# An antibody Fv against a bacterial EndoU nuclease domain

Our target is an EndoU nuclease domain-containing protein from Flavobacteriaceae, possibly just one domain of it: MLPRNWSLERIKEEVAWVYENTVAKGVDPDFINSKGHKFYDGLTSEKSFRIRIEIKNENIINAHPKL

Our starting antibody Fv is: VH: QVQLQESGPGLVKPSETLSLTCTVSGGSISGGSSSWGWIRQPPGKGLEWIGSIFNSRYINYNPSLKSRVTISVDTSKNQFSLKMNSMTAADTAVYYCARIEHSSEGEEVFFGEMNFSYWGQGTLVTVSS VL: QSALTQPPSVSGAPGQRVAISCTGSSAKIRFLNNRHWYQQLPRTAPKLLIYGGDERPSGVPDRFSGSQSGTSASLVITGLQPEDEADYFCQSILFLGFDTVFGTGTKVTVL

Backbone model:
């Protein structure tokens, strides 16, 4: 669950931050599921919690909090 | 099976407000990770996304329309609605409501890949004096 | 201006292969996102044809296929049939699930 006081724009910014600091840097995924989807966990800019990014092939298909 | 039906006036005068409603049947508008959108198509032209509501909570609008568009939900009637202020002839179009489906395999789906899996039949809205 | 550009039209004879490109502007696409495709038969609502870049919903014939690489995607129709004459739109997201954009649209003509 995302913080209740975050605007949609803040959420977009934090997801982009996590993407730039995980997937875009070429780090290994935290795990790969049976369908080949790659999952990357990264801390938000203020290091308050993790966001999990889901990649199918080379394309991002979801981002959600991992508390 | 989810079905969507648009309703509202077919004729709107210039400068007035368009008000459309999408009634959802065969599923709950607020259930699970359900998401819903409005799309329009001027006659003979392409598709333009107007806005979407995700998880009955987050509303995102096309930036070019954001200043005059409002999307709302009435869970008691299983409906979601579109208001568009300051209508002009350029807003003449077929207006569609649609169900958004996500392809995520994650624990939850928040902000991900969106496709429009089910569409209403569309309603023509003409802006004319 | 759409961030997703398609050719205005393509044509083919029955039984032939046609391909429709959907090219994203790198300046407007912050993240690589999968393309979805819609078929719109004359005077009807669009219908989801391909999702997630390459997946077919139940009931869509396997002569329709999708692929993508980088900012470009392609819809391929093999064994072209007269009922495939329609408008085809790609769709994606400029940012993570927030700003939806449709491609400029392609009319497929069956000769």
């Amino acid at each position: 669950m995302l913080p209740r006081n975050w605007s949609l724009e803040r959420i977009k910014e934090e997801v982009a931050w996590v993407y730039e600091n995980t997937v875009a840097k070429g780090v290994d995924p935290d795990f790969i599921n049976s369908k080949g989807h790659k999952f990357y966990d990264g801390l938000t800019s203020e290091k308050s919690f993790r966001i999990r990014i889901e990649i199918k092939n080379e394309n991002i298909i979801n981002a959600h909090p991992k508390l | 099976q989810v079905q969507l039906q648009e309703s509202g006036p077919g004729l709107v005068k210039p400068s007035e407000t368009l008000s459309l409603t999408c009634t959802v049947s065969g599923g709950s508008i607020s259930g699970g990770s359900s998401s819903w959108g409005w799309i329009r198509q001027p006659p003979g032209k392409g598709l333009e996304w107007i806005g979407s509501i995700f998880n009955s909570r987050y509303i995102n609008y096309n930036p070019s329309l954001k200043s005059r568009v409002t999307i709302s939900v009435d869970t008691s009637k299983n409906q979601f609605s579109l208001k568009m202020n300051s209508m002009t002839a350029a807003d003449t179009a077929v207006y569609y409501c649609a169900r958004i489906e996500h392809s995520s395999e994650g624990e939850e789906v928040f902000f991900g890949e969106m496709n429009f899996s089910y569409w209403g039949q569309g309603t023509l809205v003409t802006v004319s004096s | 201006q759409s961030a997703l550009t398609q050719p205005p039209s393509v044509s083919g004879a029955p039984g032939q292969r046609v391909a429709i490109s959907c090219t994203g502007s790198s300046a407007k696409i912050r993240f690589l996102n999968n393309r979805h495709w819609y078929q719109q038969l004359p005077r009807t609502a669009p219908k989801l044809l391909i999702y997630g870049g390459d997946e077919r919903p139940s009931g869509v014939p396997d002569r329709f296929s999708g692929s993508q690489s980088g900012t470009s995607a392609s819809l391929v129709i093999t064994g072209l049939q007269p009922e495939d004459e329609a408008d085809y739109f790609c769709q994606s997201i400029l940012f993570l699930g927030f700003d939806t954009v449709f491609g400029t649209g392609t009319k497929v003509t069956v000769l």

H: and L: mark the antibody's heavy and light chains, each numbered sequentially, and target residues have no prefix. Every structure and change in binding here comes from computation, with nothing measured at the bench.

The site combines a helical face, running from L8 to Y19, with strands and loops between E54 and P65. At the start, CDR-H3 lies along I61 to A63, CDR-H2 and CDR-L3 touch the helix, and CDR-L1 and CDR-L2 meet the stretch from K56 to I60. We compare each mutant with the incumbent, the best design so far.

## Loops around the helical face

With L:L96F/L:F98L in place, predicted binding is about the same as for the incumbent. In CDR-L3, position 96 goes from grazing A16 to packing against V15, A16, Y19 and I60, while the smaller residue at 98 keeps K12 but loses L8. Gain and loss may cancel, and we keep neither replacement.

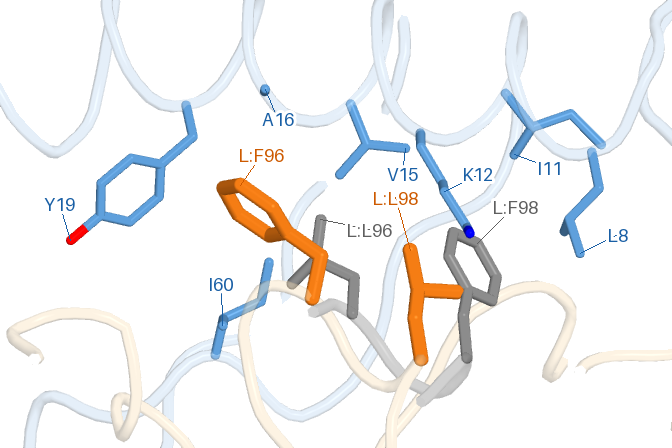
L:L96F/L:F98L near L8, K12, V15, A16, Y19 and I60, with old side chains gray, new ones orange and target residues blue. In every panel, a dashed line is a polar contact in that particular model; some don't hold up in repeat predictions, and the text doesn't count them.

Relative to the incumbent, H:G106S/L:D99E leaves the predicted association essentially unchanged. Position 106 in CDR-H3 swaps a glancing touch on E54 for equally faint ones on N62 and H64. Neither acid at 99 in CDR-L3 holds a contact, and the starting design stays.

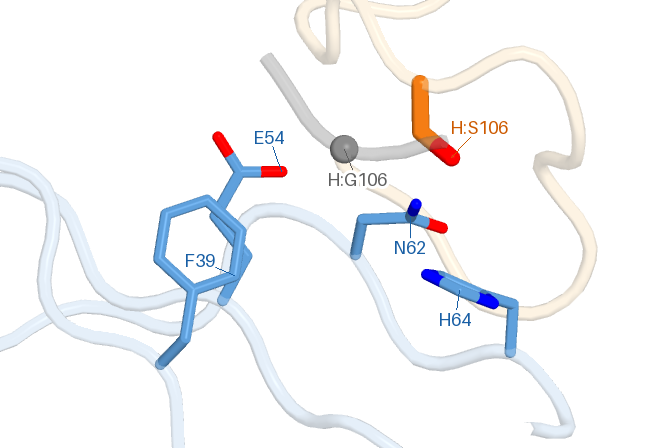
H:G106S beside F39, E54, N62 and H64.

Predicted binding with H:H102P/L:G97S improves greatly, giving us a new incumbent. Position 97 in CDR-L3, previously without a steady contact, now hydrogen-bonds to K12 through its backbone. Position 102 in CDR-H3 has no lasting contact before or after. Both replacements restrict backbone freedom and may help shape their loops, but we cannot divide the credit.

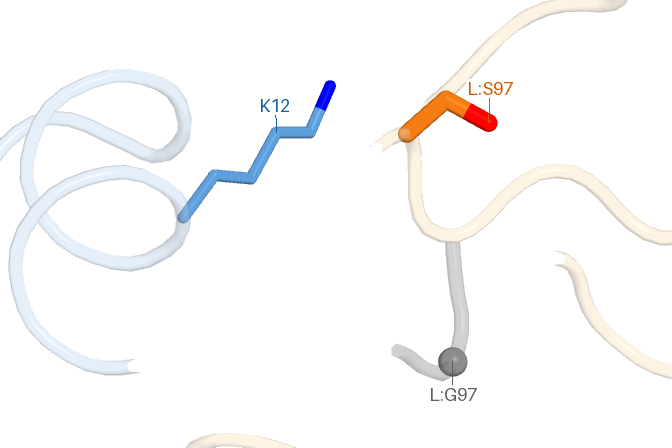
L:G97S beside K12, with the old binder overlaid on the new pose.

With H:F54I/L:L32S in place, modelled binding is stronger than for the incumbent, so we carry both forward. H:I54 in CDR-H2 brushes L8, where phenylalanine had no steady contact. In CDR-L1, L:S32 packs against N59, which leucine only grazed. A small polar residue may let this loop settle differently: L:R30 gains a hydrogen bond to the E58 backbone, and L:N34 moves from N59 to K56, although L:N33 loses its bond to I60.

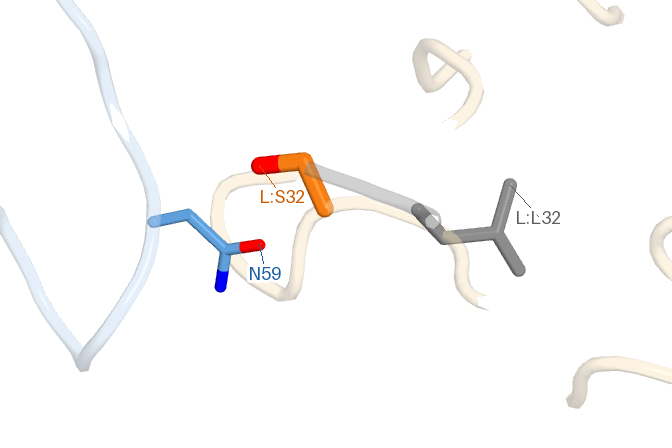
L:L32S next to N59.

## CDR-H3 and the target's strands

Relative to the incumbent, H:S103V/H:G106S weakens the predicted association, and we drop it. Two positions without steady contacts acquire them: valine packs against I61 and serine hydrogen-bonds to E54. Elsewhere, though, L:F95 loses I60 and L:D99 loses its salt bridge with K12. New local contacts may come at the expense of the overall fit. H:G106S appeared in a neutral pair earlier, but on a different background, so we cannot simply blame valine.

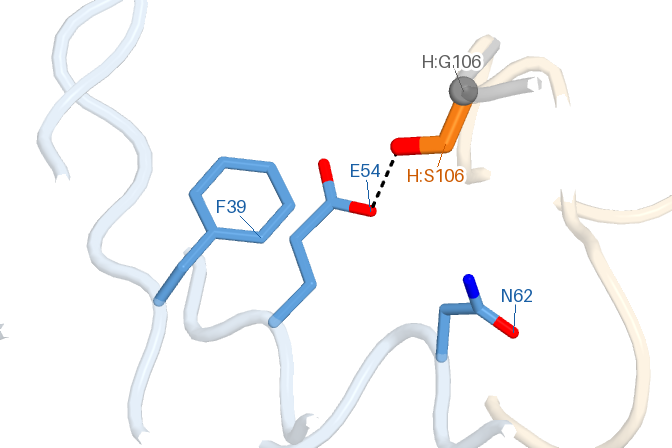
H:G106S with F39, E54 and N62.

Predicted binding with H:I59T/H:E113D worsens. Position 59 in CDR-H2 just brushes L8 either way. The shorter acid at 113 still packs against I61, but its backbone pairing slips from I61 to I60, and L:R30 loses E58. That slip may disturb the loop's alignment with the strand.

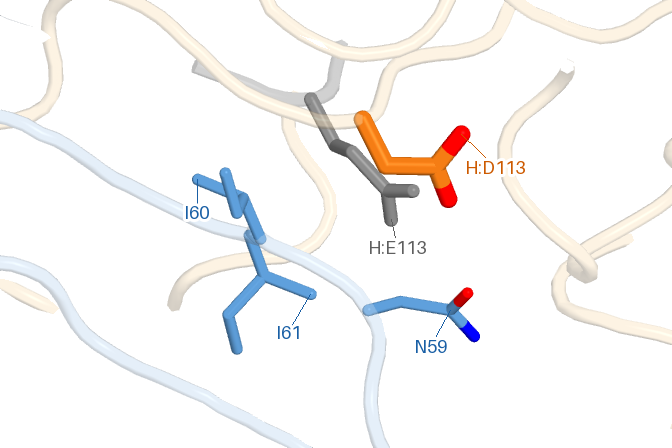
H:E113D alongside N59, I60 and I61.

With H:F111Y/L:E55R in place, binding is predicted to be weaker than for the incumbent. H:F111 lies against L8, I11 and K12. Tyrosine keeps the backbone pairing with A63 but moves to I60, I61 and N62, hydrogen-bonding to the I60 backbone as the pose shifts. Its hydroxyl may suit the largely nonpolar helical patch poorly. The charge reversal in CDR-L2 also removes a salt bridge with K35, so either replacement could be responsible.

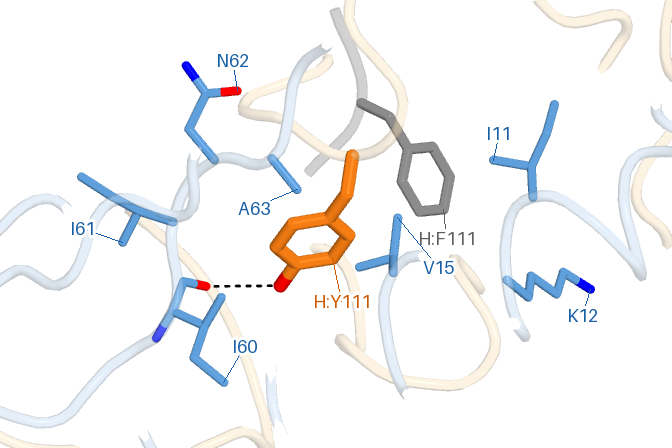
H:F111Y among I11, K12, V15 and I60 through A63.

Relative to the incumbent, H:S104I/H:F110Q sharply weakens the modelled association. Isoleucine cannot supply serine's hydrogen bond to E54, and it loses N62 too. Glutamine gives up the ring's packing against L2 and H64 and the backbone bond to N62, merely skimming I61 and N62. We seem to have put the wrong chemistry on both a polar spot and a ring-binding one.

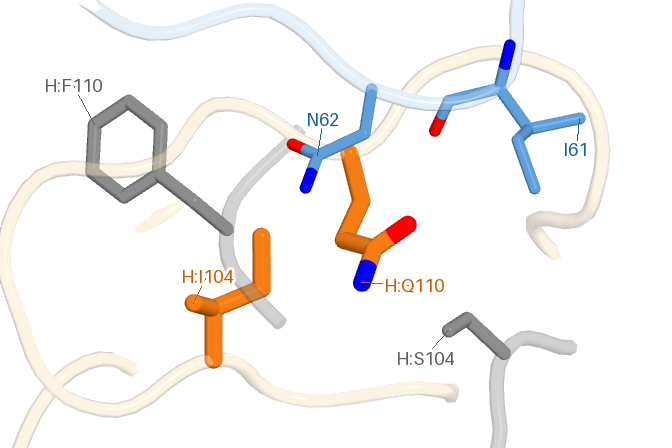
H:S104I/H:F110Q near I61 and N62, with the old binder overlaid on the new pose.

## CDR-L1 and the loop around E58

Predicted binding with H:I59V/L:R30H worsens greatly. Valine grazes L8 just as isoleucine does. Histidine loses arginine's hydrogen bond to the E58 backbone and only brushes E58 and N59. Its shorter reach is a plausible cause, though the heavy-chain replacement may contribute.

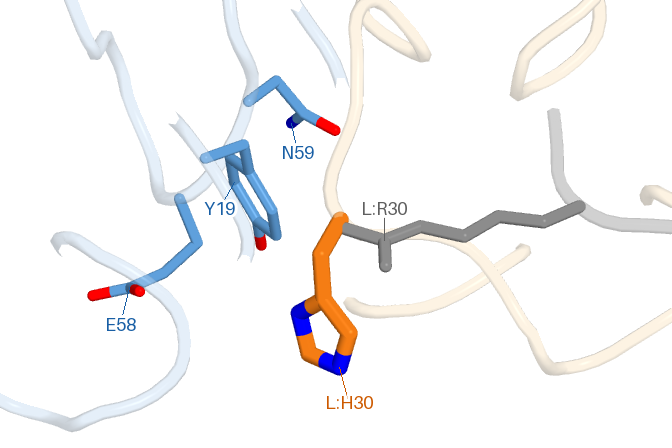
L:R30H near Y19, E58 and N59, with the old binder overlaid on the new pose.

With L:R30W/L:N34M in place, expected binding is far weaker than for the incumbent. Tryptophan leaves E58 for A16 and Y19. L:N34 hydrogen-bonds to N57 and the K56 backbone, whereas methionine only packs, against K56, N59 and I61. Nonpolar contact appears to be a poor substitute for hydrogen bonds along this edge.

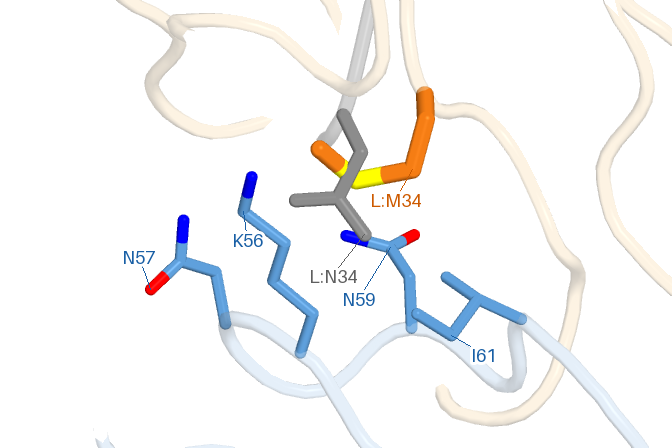
L:N34M with K56, N57, N59 and I61.

Relative to the incumbent, L:R30L/L:F31I greatly weakens the predicted association. Leucine has no side-chain donor for the E58 backbone and makes no steady contact. Isoleucine at 31 packs against I60, where phenylalanine only skimmed N59, but that does not rescue the pair.

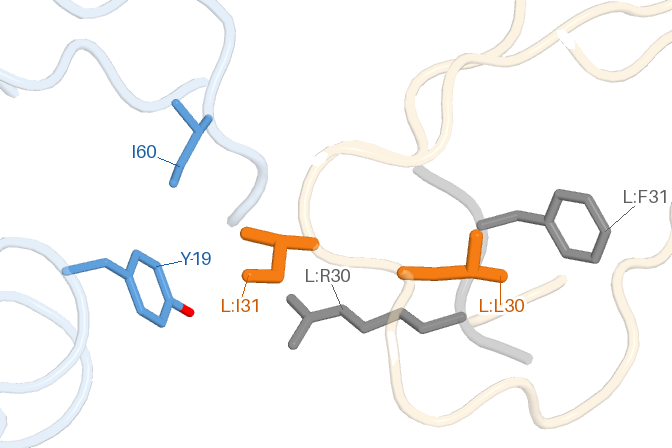
L:R30L/L:F31I near Y19 and I60, with the old binder overlaid on the new pose.

Modelled binding with H:S104N/L:R30G worsens. Glycine loses the bond to E58, asparagine loses serine's hold on E54 and N62, and the pose shifts. Polarity alone may not be enough at 104, where serine's small size could matter. The incumbent stands.

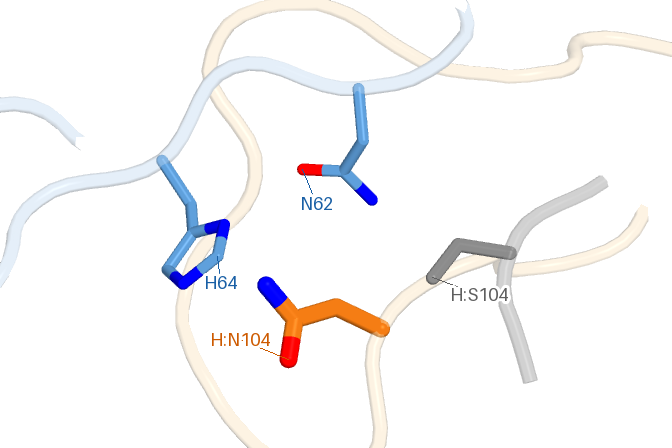
H:S104N near N62 and H64, with the old binder overlaid on the new pose.

## The flanks, near Y19 and K35

With L:F95R/L:L96H in place, predicted binding is much weaker than for the incumbent. In CDR-L3, L:F95 packs against Y19 and I60, and L:L96 against A16. Arginine and histidine abandon those partners and only graze N59 and K12, respectively. This patch probably prefers hydrophobic side chains, which fits the earlier tolerance of phenylalanine at 96.

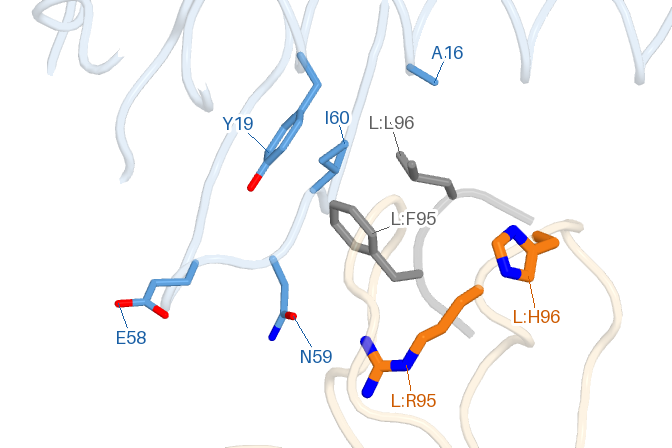
L:F95R/L:L96H near A16, Y19, E58, N59 and I60.

Relative to the incumbent, L:N34Y/L:F95D weakens the computed association by a wide margin. Like methionine, tyrosine at 34 packs against K56, N59 and I61 without asparagine's hydrogen bonds. Aspartate at 95 loses Y19 and hardly reaches I60. Both charges have now fared badly there, though always alongside another replacement.

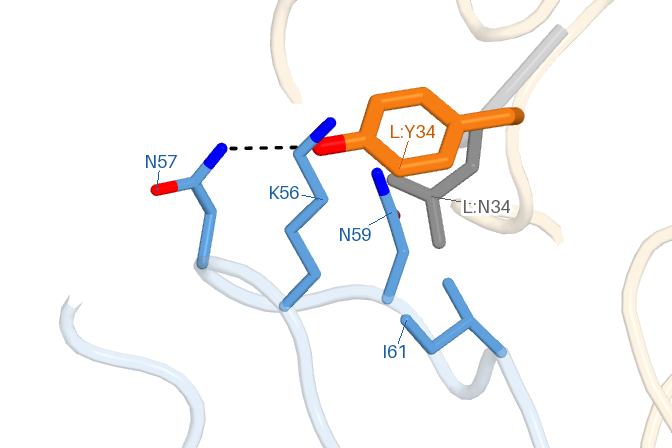
L:N34Y with K56, N57, N59 and I61.

Predicted binding with H:I100E/H:E105D improves, and this mutant becomes the incumbent. In CDR-H3, position 100 has no steady target contact either way, and the shorter acid at 105 keeps the salt bridge with K35. Elsewhere, L:F95 lets go of I60 and L:D99 of K12. The contacts do not explain this gain.

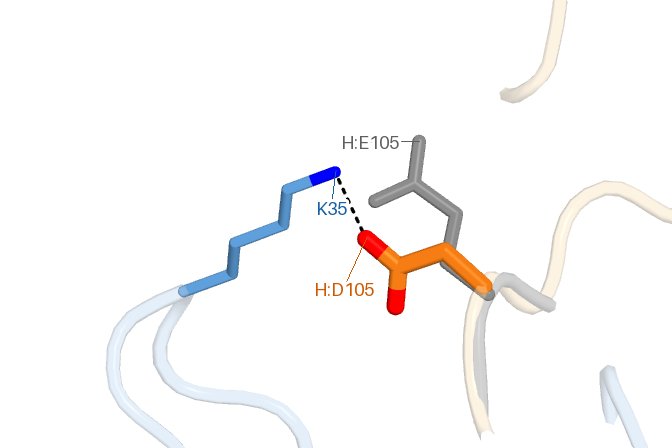
H:E105D facing K35.

## What this target wants

The best design overall carries H:F54I/H:I100E/H:H102P/H:E105D and L:L32S/L:G97S. It is predicted to bind far better than the start, through a confidently modelled interface.

Its sequence is: VH: QVQLQESGPGLVKPSETLSLTCTVSGGSISGGSSSWGWIRQPPGKGLEWIGSIINSRYINYNPSLKSRVTISVDTSKNQFSLKMNSMTAADTAVYYCAREEPSSDGEEVFFGEMNFSYWGQGTLVTVSS VL: QSALTQPPSVSGAPGQRVAISCTGSSAKIRFSNNRHWYQQLPRTAPKLLIYGGDERPSGVPDRFSGSQSGTSASLVITGLQPEDEADYFCQSILFLSFDTVFGTGTKVTVL

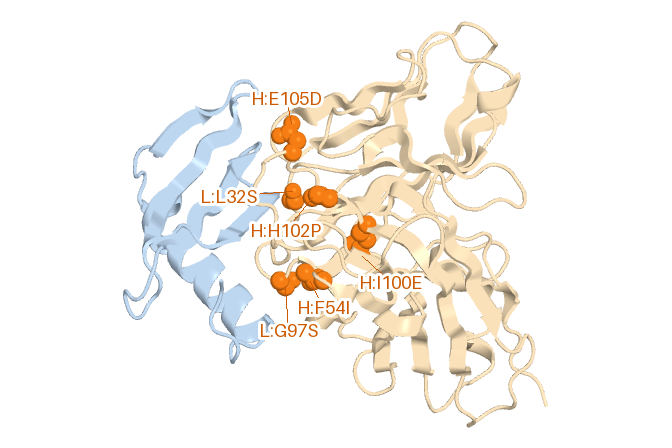
The final complex, with the target pale blue, the binder pale orange and side chains that differ from the start as orange spheres.

The predictions favor a hydrophobic center: H:F110 against L2, I11 and H64, H:F111 and H:Y58 against L8 and I11, and L:F95 and L:L96 against Y19 and A16. They also favor CDR-H3 staying aligned with the strand, with backbone bonds from H:E113 to I61, H:F110 to N62 and H:F111 to A63.

Around that center, they favor specific polar partners: a small hydroxyl at H:104 for E54, a long arginine at L:30 for the E58 backbone, asparagine at L:34 for K56 and N57, and acids at H:105 and L:55 for K35 and at L:54 for K56. Serines at L:32 and L:97 and proline at H:102 accompany predicted gains, perhaps through loop shape.

The models argue against putting charged or polar groups in place of the central phenylalanines, or trading the edge's hydrogen bonds for bulk. Since every mutant changes two positions, these preferences remain inferences, best supported where different replacements point the same way, as at L:30, L:34, L:95 and H:104.